The target is a DUF6471 domain-containing protein from Thiomonas.

Target sequence: MLRNERNPGSADGRQAIDWEREARRIIKSLMVRHDCSAKRLSLLLELQGIEIESRALSNRINRGTFSFAFFLQIARCLNVDKVDVRAISRQ

Starting nanobody, numbered sequentially along its chain: QVQLVESGGGLVQAGGSLRLSCAASGSIVSENDMGWYRQAPGKQRELVAAIIDKDSTGYADSVKGRFTLSRDNAKNTVYLQMNSLKPEDTAVYYCNVLGSPKYWGQGTQVTVSS

In silico complex, binder last:
């Protein structure tokens, strides 16, 4: 069984982006900016018909594998009009 | 033993108003985040109004601007003022704590005729 090798940017100077971590960081930064805890966000989601306990919500956010539809539901709850994706590429 | 007793429901024509009350045992209202749920026939119970973090309120889109939640900690009571009622608001209304465990009472029937 061969090792699973990646080329993590050593040959061309680029490093692979951890897209799941970047997705998590975007939602967490929005929550901090809006002073919104996982408890409050779970209640805002429930008011929109999306039942999720705050612990389960935190876990889903932390995994960074949530759907774009789920992201849109959160953005609506936080009244977010736009998200700056340039931050992903800057550091 | 926790008890939540809803009242104030009734039959009203579309466009009318009702005020629901939820009397709680002990200090449940002052110590907890509280909400109003409703359940229409054949549908799942849904949260429509919540009061959290002392006095911060939130509402489902279907009722925002028409329903107002308030509480009186001294009377250990929460209220739901319902204005501009629509037939789609017909349901049994329940109050409860927003955390766990839940304490479901009998609810109060609201029927809005067209």
């Amino acid at each position: 069984m061969l090792r699973n090798e990646r080329n993590p940017g050593s040959a061309d100077g680029r490093q692979a982006i951890d897209w799941e971590r970047e997705a998590r960081r975007i939602i967490k930064s929005l929550m901090v900016r809006h002073d919104c805890s996982a408890k409050r966000l779970s209640l805002l989601l429930e008011l929109q018909g999306i039942e999720i306990e705050s612990r389960a919500l935190s876990n889903r956010i932390n995994r960074g594998t949530f759907s774009f539809a789920f992201f849109l539901q959160i953005a609506r709850c936080l009244n977010v009009d736009k998200v700056d994706v340039r931050a992903i590429s800057r550091q | 033993q926790v008890q939540l007793v809803e009242s104030g429901g009734g039959l009203v024509q579309a466009g009318g108003s009702l005020r629901l009350s939820c009397a709680a045992s002990g200090s449940i209202v002052s110590e907890n985040d509280m909400g109003w749920y409703r359940q229409a026939p054949g549908k799942q119970r849904e949260l429509v109004a919540a009061i959290i973090d002392k006095d911060s309120t939130g509402y489902a889109d279907s009722v925002k601007g028409r329903f107002t939640l308030s509480r009186d900690n001294a009377k250990n009571t929460v209220y739901l003022q319902m204005n501009s009622l629509k037939p789609e608001d017909t349901a049994v209304y329940y109050c409860n704590v927003l955390g766990s465990p839940k304490y479901w009472g009998q609810g109060t029937q609201v029927t809005v005729s067209s």

All structures and binding outcomes here are computed, not measured.

Round 1. What do p.Glu31Lys, p.Asp33Asn and p.Ser56Thr together do to the starting nanobody, the initial baseline?

Prediction: The variant is predicted to bind worse. In the baseline, CDR1 Asp33 forms a salt bridge with target Lys39, CDR2 Ser56 hydrogen-bonds to target Arg40, and binder Glu31 has no steady partner. The variant cannot be placed reliably, so no single mutation can be blamed.

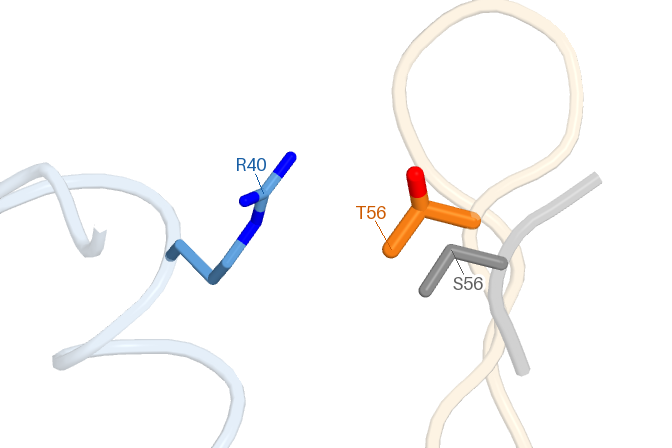
Binder p.Ser56Thr near target Arg40, with the old side chain gray, the new one orange and the target blue. Each close-up shows one of several predicted models, with close polar atoms joined by dashes; the text goes by what most predictions agree on, which may be fewer bonds.

Round 2. How does the baseline respond to p.Asp33Trp, p.Ala50Asn and p.Ile52Val?

Prediction: Predicted binding is much weaker. In CDR2, Ile52 originally rests against target Arg40 and Leu43, while Ala50 grazes target Leu47. No dependable pose emerges, though lost charge and disturbed packing are plausible causes.

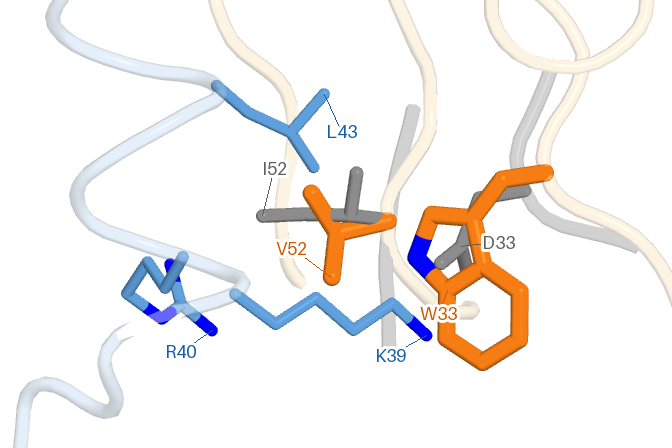
Binder p.Asp33Trp and p.Ile52Val overlaid on the baseline pose, with target Lys39, Arg40 and Leu43.

Round 3. What does p.Ile52Thr do alone?

Prediction: It is predicted to be damaging. The new contacts are uncertain, but small, polar threonine probably covers target Leu43 and the hydrocarbon stem of Arg40 less well than isoleucine.

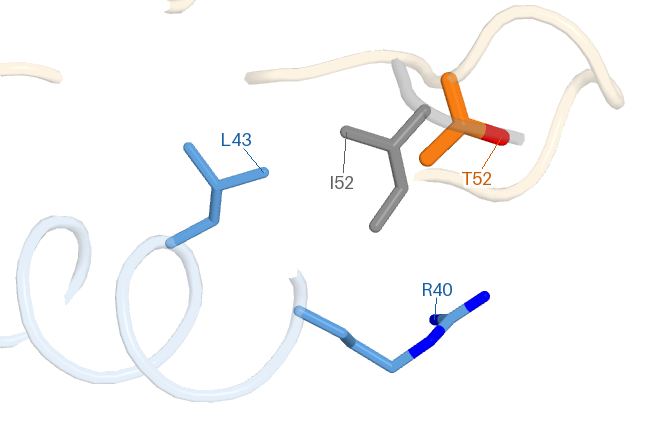
Binder p.Ile52Thr overlaid on the baseline pose, with target Arg40 and Leu43.

Round 4. What follows from p.Asp33Gln with p.Asp53Tyr?

Prediction: The pair is predicted to bind worse. Binder Asp33 and CDR2 Asp53 form salt bridges with target Lys39 and Arg40, respectively. Neutral replacements cannot keep these, a likely cost, although the variant has no trustworthy pose.

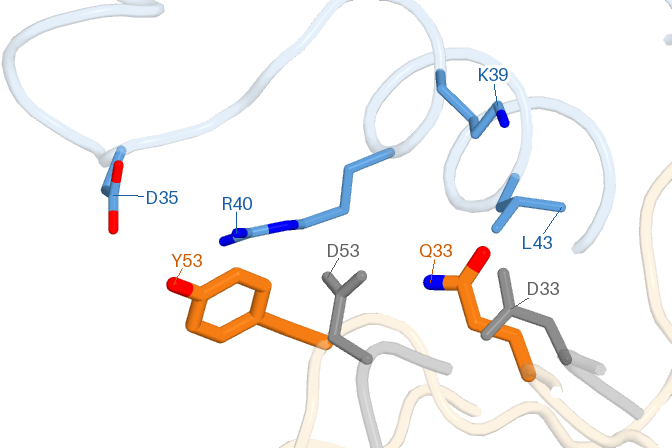
Binder p.Asp53Tyr and p.Asp33Gln with target Asp35, Lys39, Arg40 and Leu43.

Round 5. How does p.Ile52Val fare by itself?

Prediction: Predicted binding is weaker. Valine, one carbon smaller, keeps target Leu43 but loses Arg40. Binder Ala50 now also meets target Leu43, apparently without making up the difference.

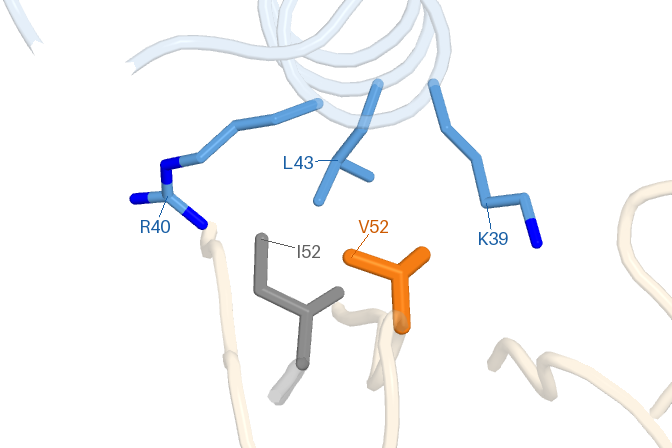
Binder p.Ile52Val with target Lys39, Arg40 and Leu43.

Round 6. What happens with p.Ser56Asp and p.Gly58Asn in CDR2?

Prediction: Predicted binding is stronger, and this becomes the baseline. Binder Asp56 turns a hydrogen bond to target Arg40 into a salt bridge. Binder Asn58 lies against target Leu44, whereas glycine only skimmed target Leu47. Charge pairing, added packing or both may be responsible.

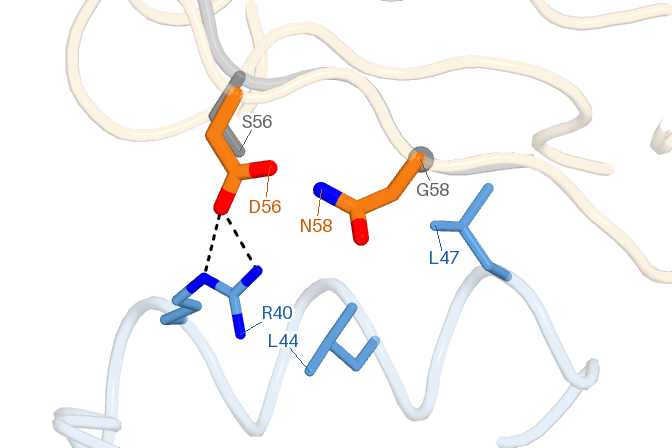
Binder p.Gly58Asn and p.Ser56Asp with target Arg40, Leu44 and Leu47.

Round 7. What is the effect of p.Gly99Ser in CDR3?

Prediction: It is predicted to be advantageous and joins the baseline. Neither residue touches the target consistently, so contacts do not explain the gain. Serine might restrain the loop more than flexible glycine does.

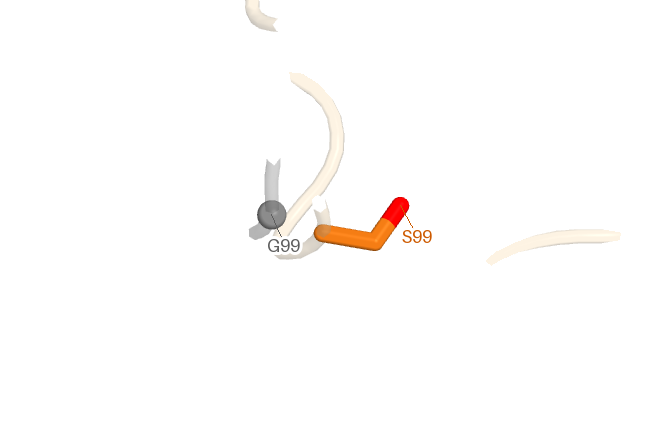
Binder p.Gly99Ser, with no target residue near enough to draw.

Round 8. How do p.Asp56Glu and p.Leu98Phe compare with this baseline?

Prediction: The variant is predicted to bind much worse. Binder Glu56 keeps the salt bridge to target Arg40, CDR3 Phe98 meets target Leu43 as leucine did, and framework Tyr37 gains packing against target Glu46. These contacts leave the drop unexplained; the larger side chains may fit less well.

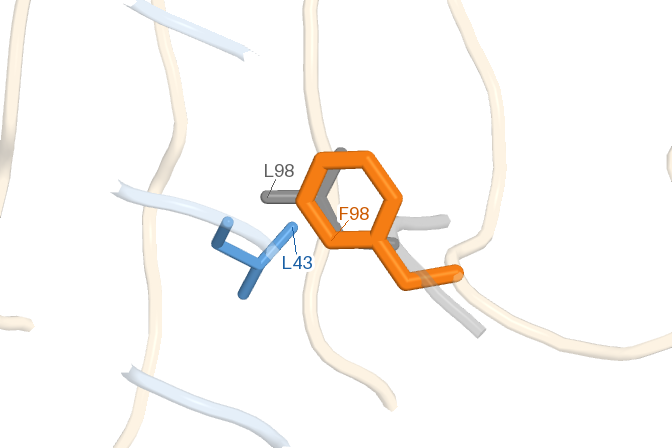
Binder p.Leu98Phe with target Leu43.

Round 9. What comes of p.Asp33Trp with p.Asn58Trp?

Prediction: The combination is predicted to be severely damaging. It removes the acid paired with target Lys39 and the asparagine lying on target Leu44. Tryptophan may also crowd these sites, but there is no reliable pose to confirm it.

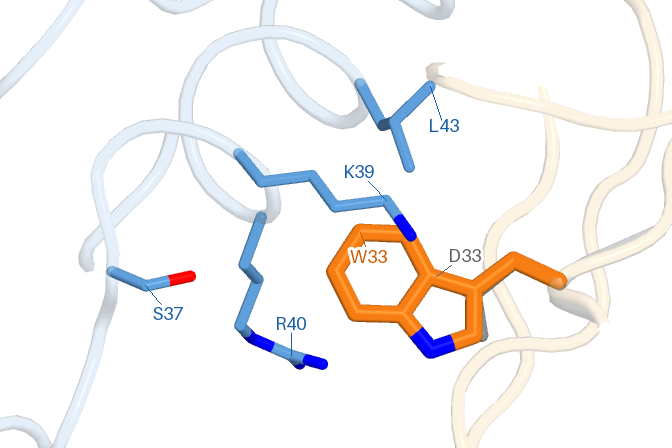
Binder p.Asp33Trp overlaid on the baseline pose, with target Ser37, Lys39, Arg40 and Leu43.

Round 10. What about p.Asn58Ser with p.Leu98Gln?

Prediction: Predicted binding is far weaker. Binder position 58 trades packing against target Leu44 for a hydrogen bond to Arg40. Binder Gln98 still meets target Leu43, and framework Tyr37 gains contact with target Glu46. A polar amide may be a poor partner for leucine, though neither mutation is isolated.

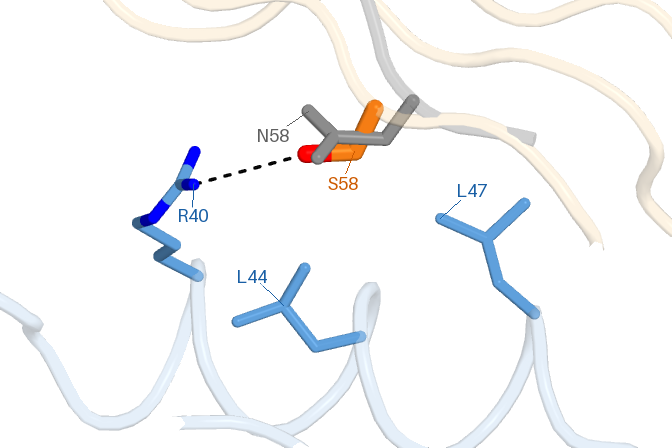
Binder p.Asn58Ser with target Arg40, Leu44 and Leu47.

Round 11. How do p.Asp33Asn and p.Asp53Ser affect the baseline?

Prediction: This design is predicted to bind worse. The salt bridges from these positions to target Lys39 and Arg40 vanish, and neither replacement finds a steady partner. Polarity alone seems not to substitute for charge.

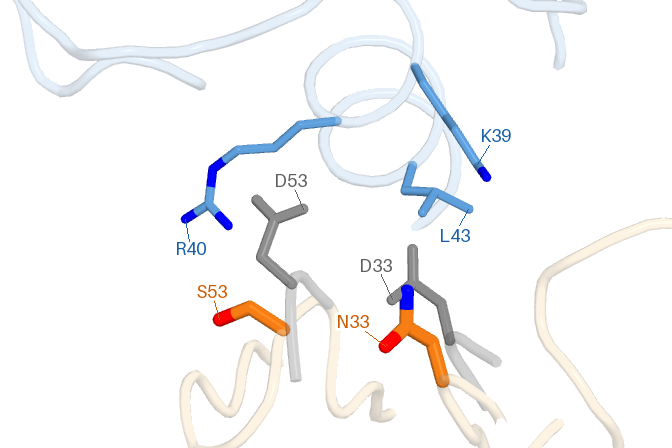
Binder p.Asp33Asn and p.Asp53Ser with target Lys39, Arg40 and Leu43.

Round 12. What results from p.Ile52Val, p.Asp56Leu and p.Tyr59His, all in CDR2?

Prediction: Together they are predicted to be very damaging. The variant's placement is uncertain, but valine alone lost contact with target Arg40 earlier, and leucine cannot keep aspartate's salt bridge to it. Binder Tyr59 only brushes target Leu47 and Gln48 in the baseline, so its part is unclear.

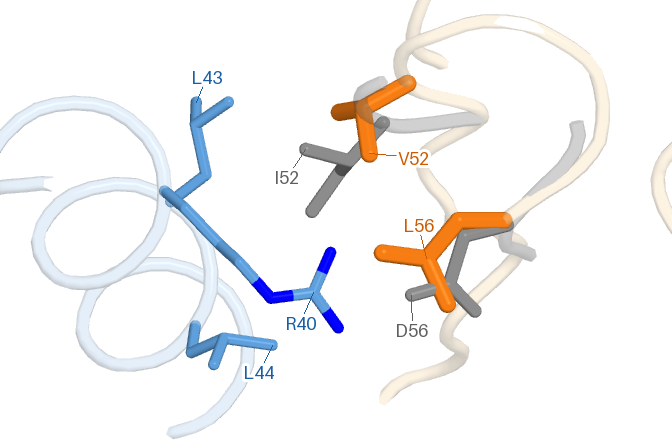
Binder p.Asp56Leu and p.Ile52Val overlaid on the baseline pose, with target Arg40, Leu43 and Leu44.

Round 13. Where do p.Asp56Thr and p.Asn58Ser lead?

Prediction: Predicted binding is weaker. At binder position 56, the salt bridge to target Arg40 fades to a glancing touch. At 58, packing against target Leu44 gives way to faint contact with it and target Leu47. Either loss could matter.

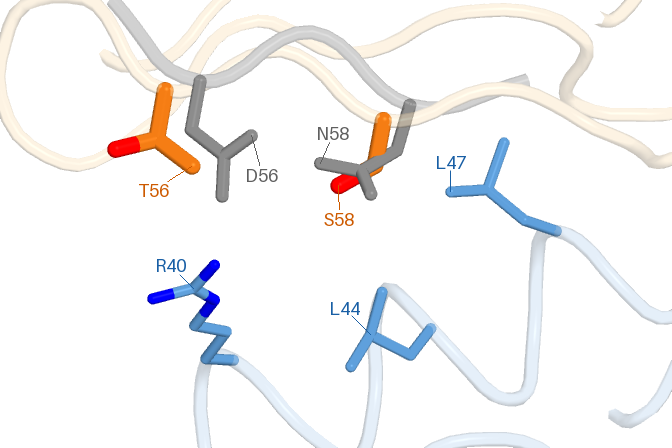
Binder p.Asn58Ser and p.Asp56Thr with target Arg40, Leu44 and Leu47.

Round 14. What difference does p.Leu98Ile make?

Prediction: The nanobody is predicted to bind far worse. Isoleucine branches nearer the backbone and hardly reaches target Leu43, suggesting that shape matters as well as hydrophobicity. Binder Ala50 and Asn58 now meet target Leu43, and Asn58 hydrogen-bonds to target Arg40, but these gains do not compensate.

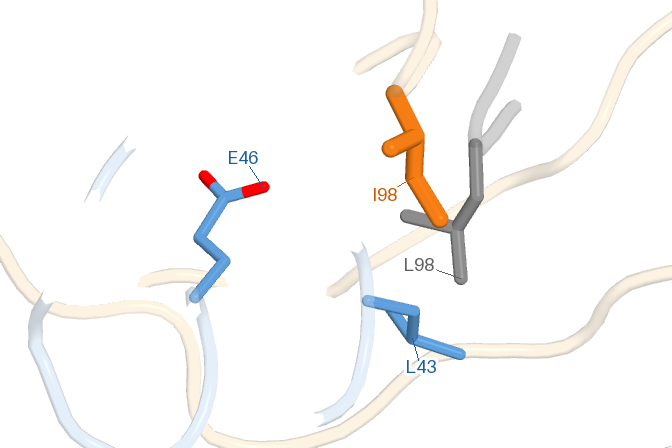
Binder p.Leu98Ile with target Leu43 and Glu46.

Round 15. How does p.Ile52Leu fare?

Prediction: It is predicted to be damaging. Like valine, leucine retains target Leu43 but gives up packing against Arg40, which may account for the decline.

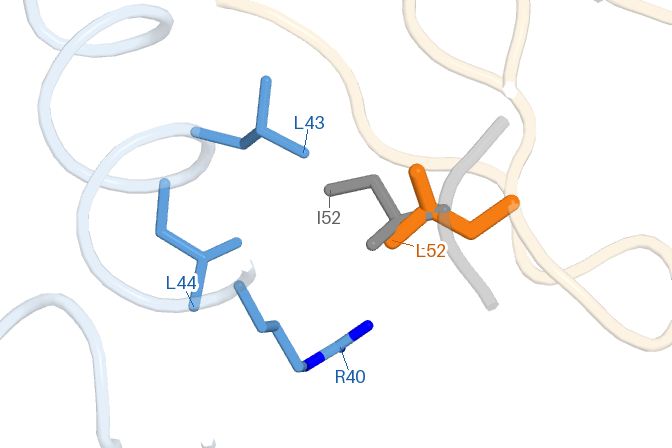
Binder p.Ile52Leu with target Arg40, Leu43 and Leu44.

Round 16. What happens when p.Glu31Lys, p.Asp33Glu and p.Ile52Leu are combined?

Prediction: The variant is predicted to bind better and becomes the baseline. Binder Glu33 keeps the salt bridge to target Lys39, while binder Lys31, like the glutamate before it, has no steady contact. Binder Leu52 now covers target Leu44 as well as Arg40 and Leu43. Elsewhere, binder Tyr37 and Asp53 gain packing against target Glu46 and Arg40, respectively, and binder Lys54 hydrogen-bonds to the backbone of target Asp35.

Since p.Ile52Leu alone was unfavorable, its companions appear to matter. The longer glutamate might let the nanobody settle differently, but its effect cannot be separated from the charge reversal at binder position 31.

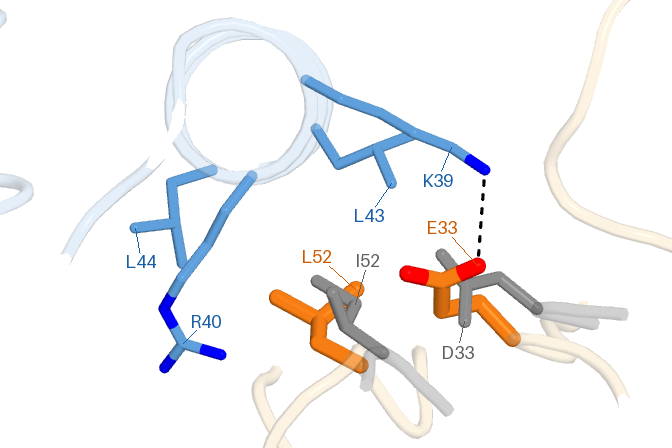
Binder p.Ile52Leu and p.Asp33Glu with target Lys39, Arg40, Leu43 and Leu44.

Round 17. What do p.Glu33Asp and p.Asp56Trp do to this baseline?

Prediction: Predicted binding is much weaker. Binder Asp33 still pairs with target Lys39, but binder Trp56 replaces a salt bridge with packing against target Arg40 and Leu44. Binder Tyr37 loses its hydrogen bond and packing with target Glu46, and binder Leu52 loses target Leu44. Lost charge, added bulk and the shorter acid could each contribute.

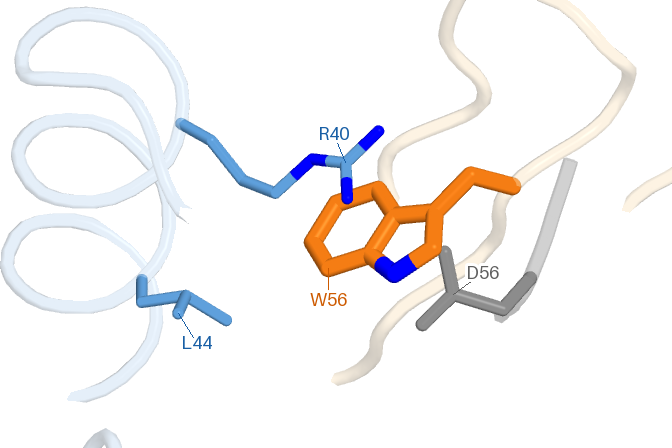
Binder p.Asp56Trp with target Arg40 and Leu44.

The best design comes from round 16 and is predicted to bind far better than the start, with a confidently modelled interface. It carries p.Glu31Lys, p.Asp33Glu, p.Ile52Leu, p.Ser56Asp, p.Gly58Asn and p.Gly99Ser.

Final sequence: QVQLVESGGGLVQAGGSLRLSCAASGSIVSKNEMGWYRQAPGKQRELVAAILDKDDTNYADSVKGRFTLSRDNAKNTVYLQMNSLKPEDTAVYYCNVLSSPKYWGQGTQVTVSS

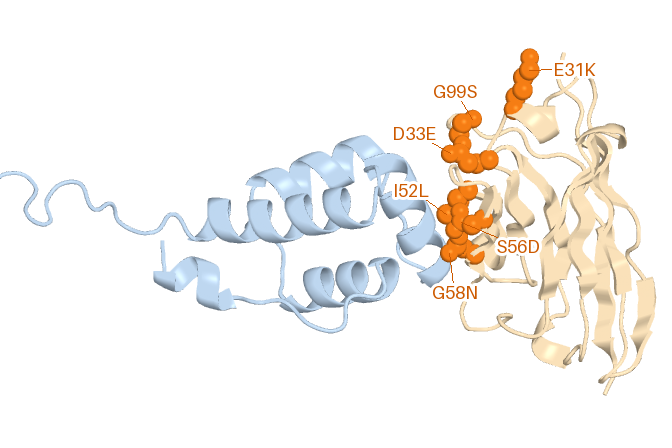
The final complex, with the target pale blue, the binder pale orange and side chains that differ from the start as orange spheres.

The predictions favor acids facing the basic residues of the target's helix: binder Glu33 for target Lys39, and binder Asp53 and Asp56 for target Arg40. Beside these, they favor closely fitted packing, with binder Leu98 on target Leu43, binder Asn58 on target Leu44, and an aliphatic residue at binder position 52 spanning target Arg40 and Leu43. Isoleucine serves there, and leucine is favored only in the company of binder Lys31 and Glu33. Binder Ser99 is preferred to glycine despite having no steady contact.

The framework completes the modelled interface, with Tyr37 on target Glu46, binder Leu47 on target Glu46 and Leu47, and Asp61 paired with target Arg76, though no mutation tests these. The predictions disfavor combinations that neutralize the binder's acids or put tryptophan at 33, 56 or 58, along with smaller or polar residues at 52 and every tested replacement of Leu98.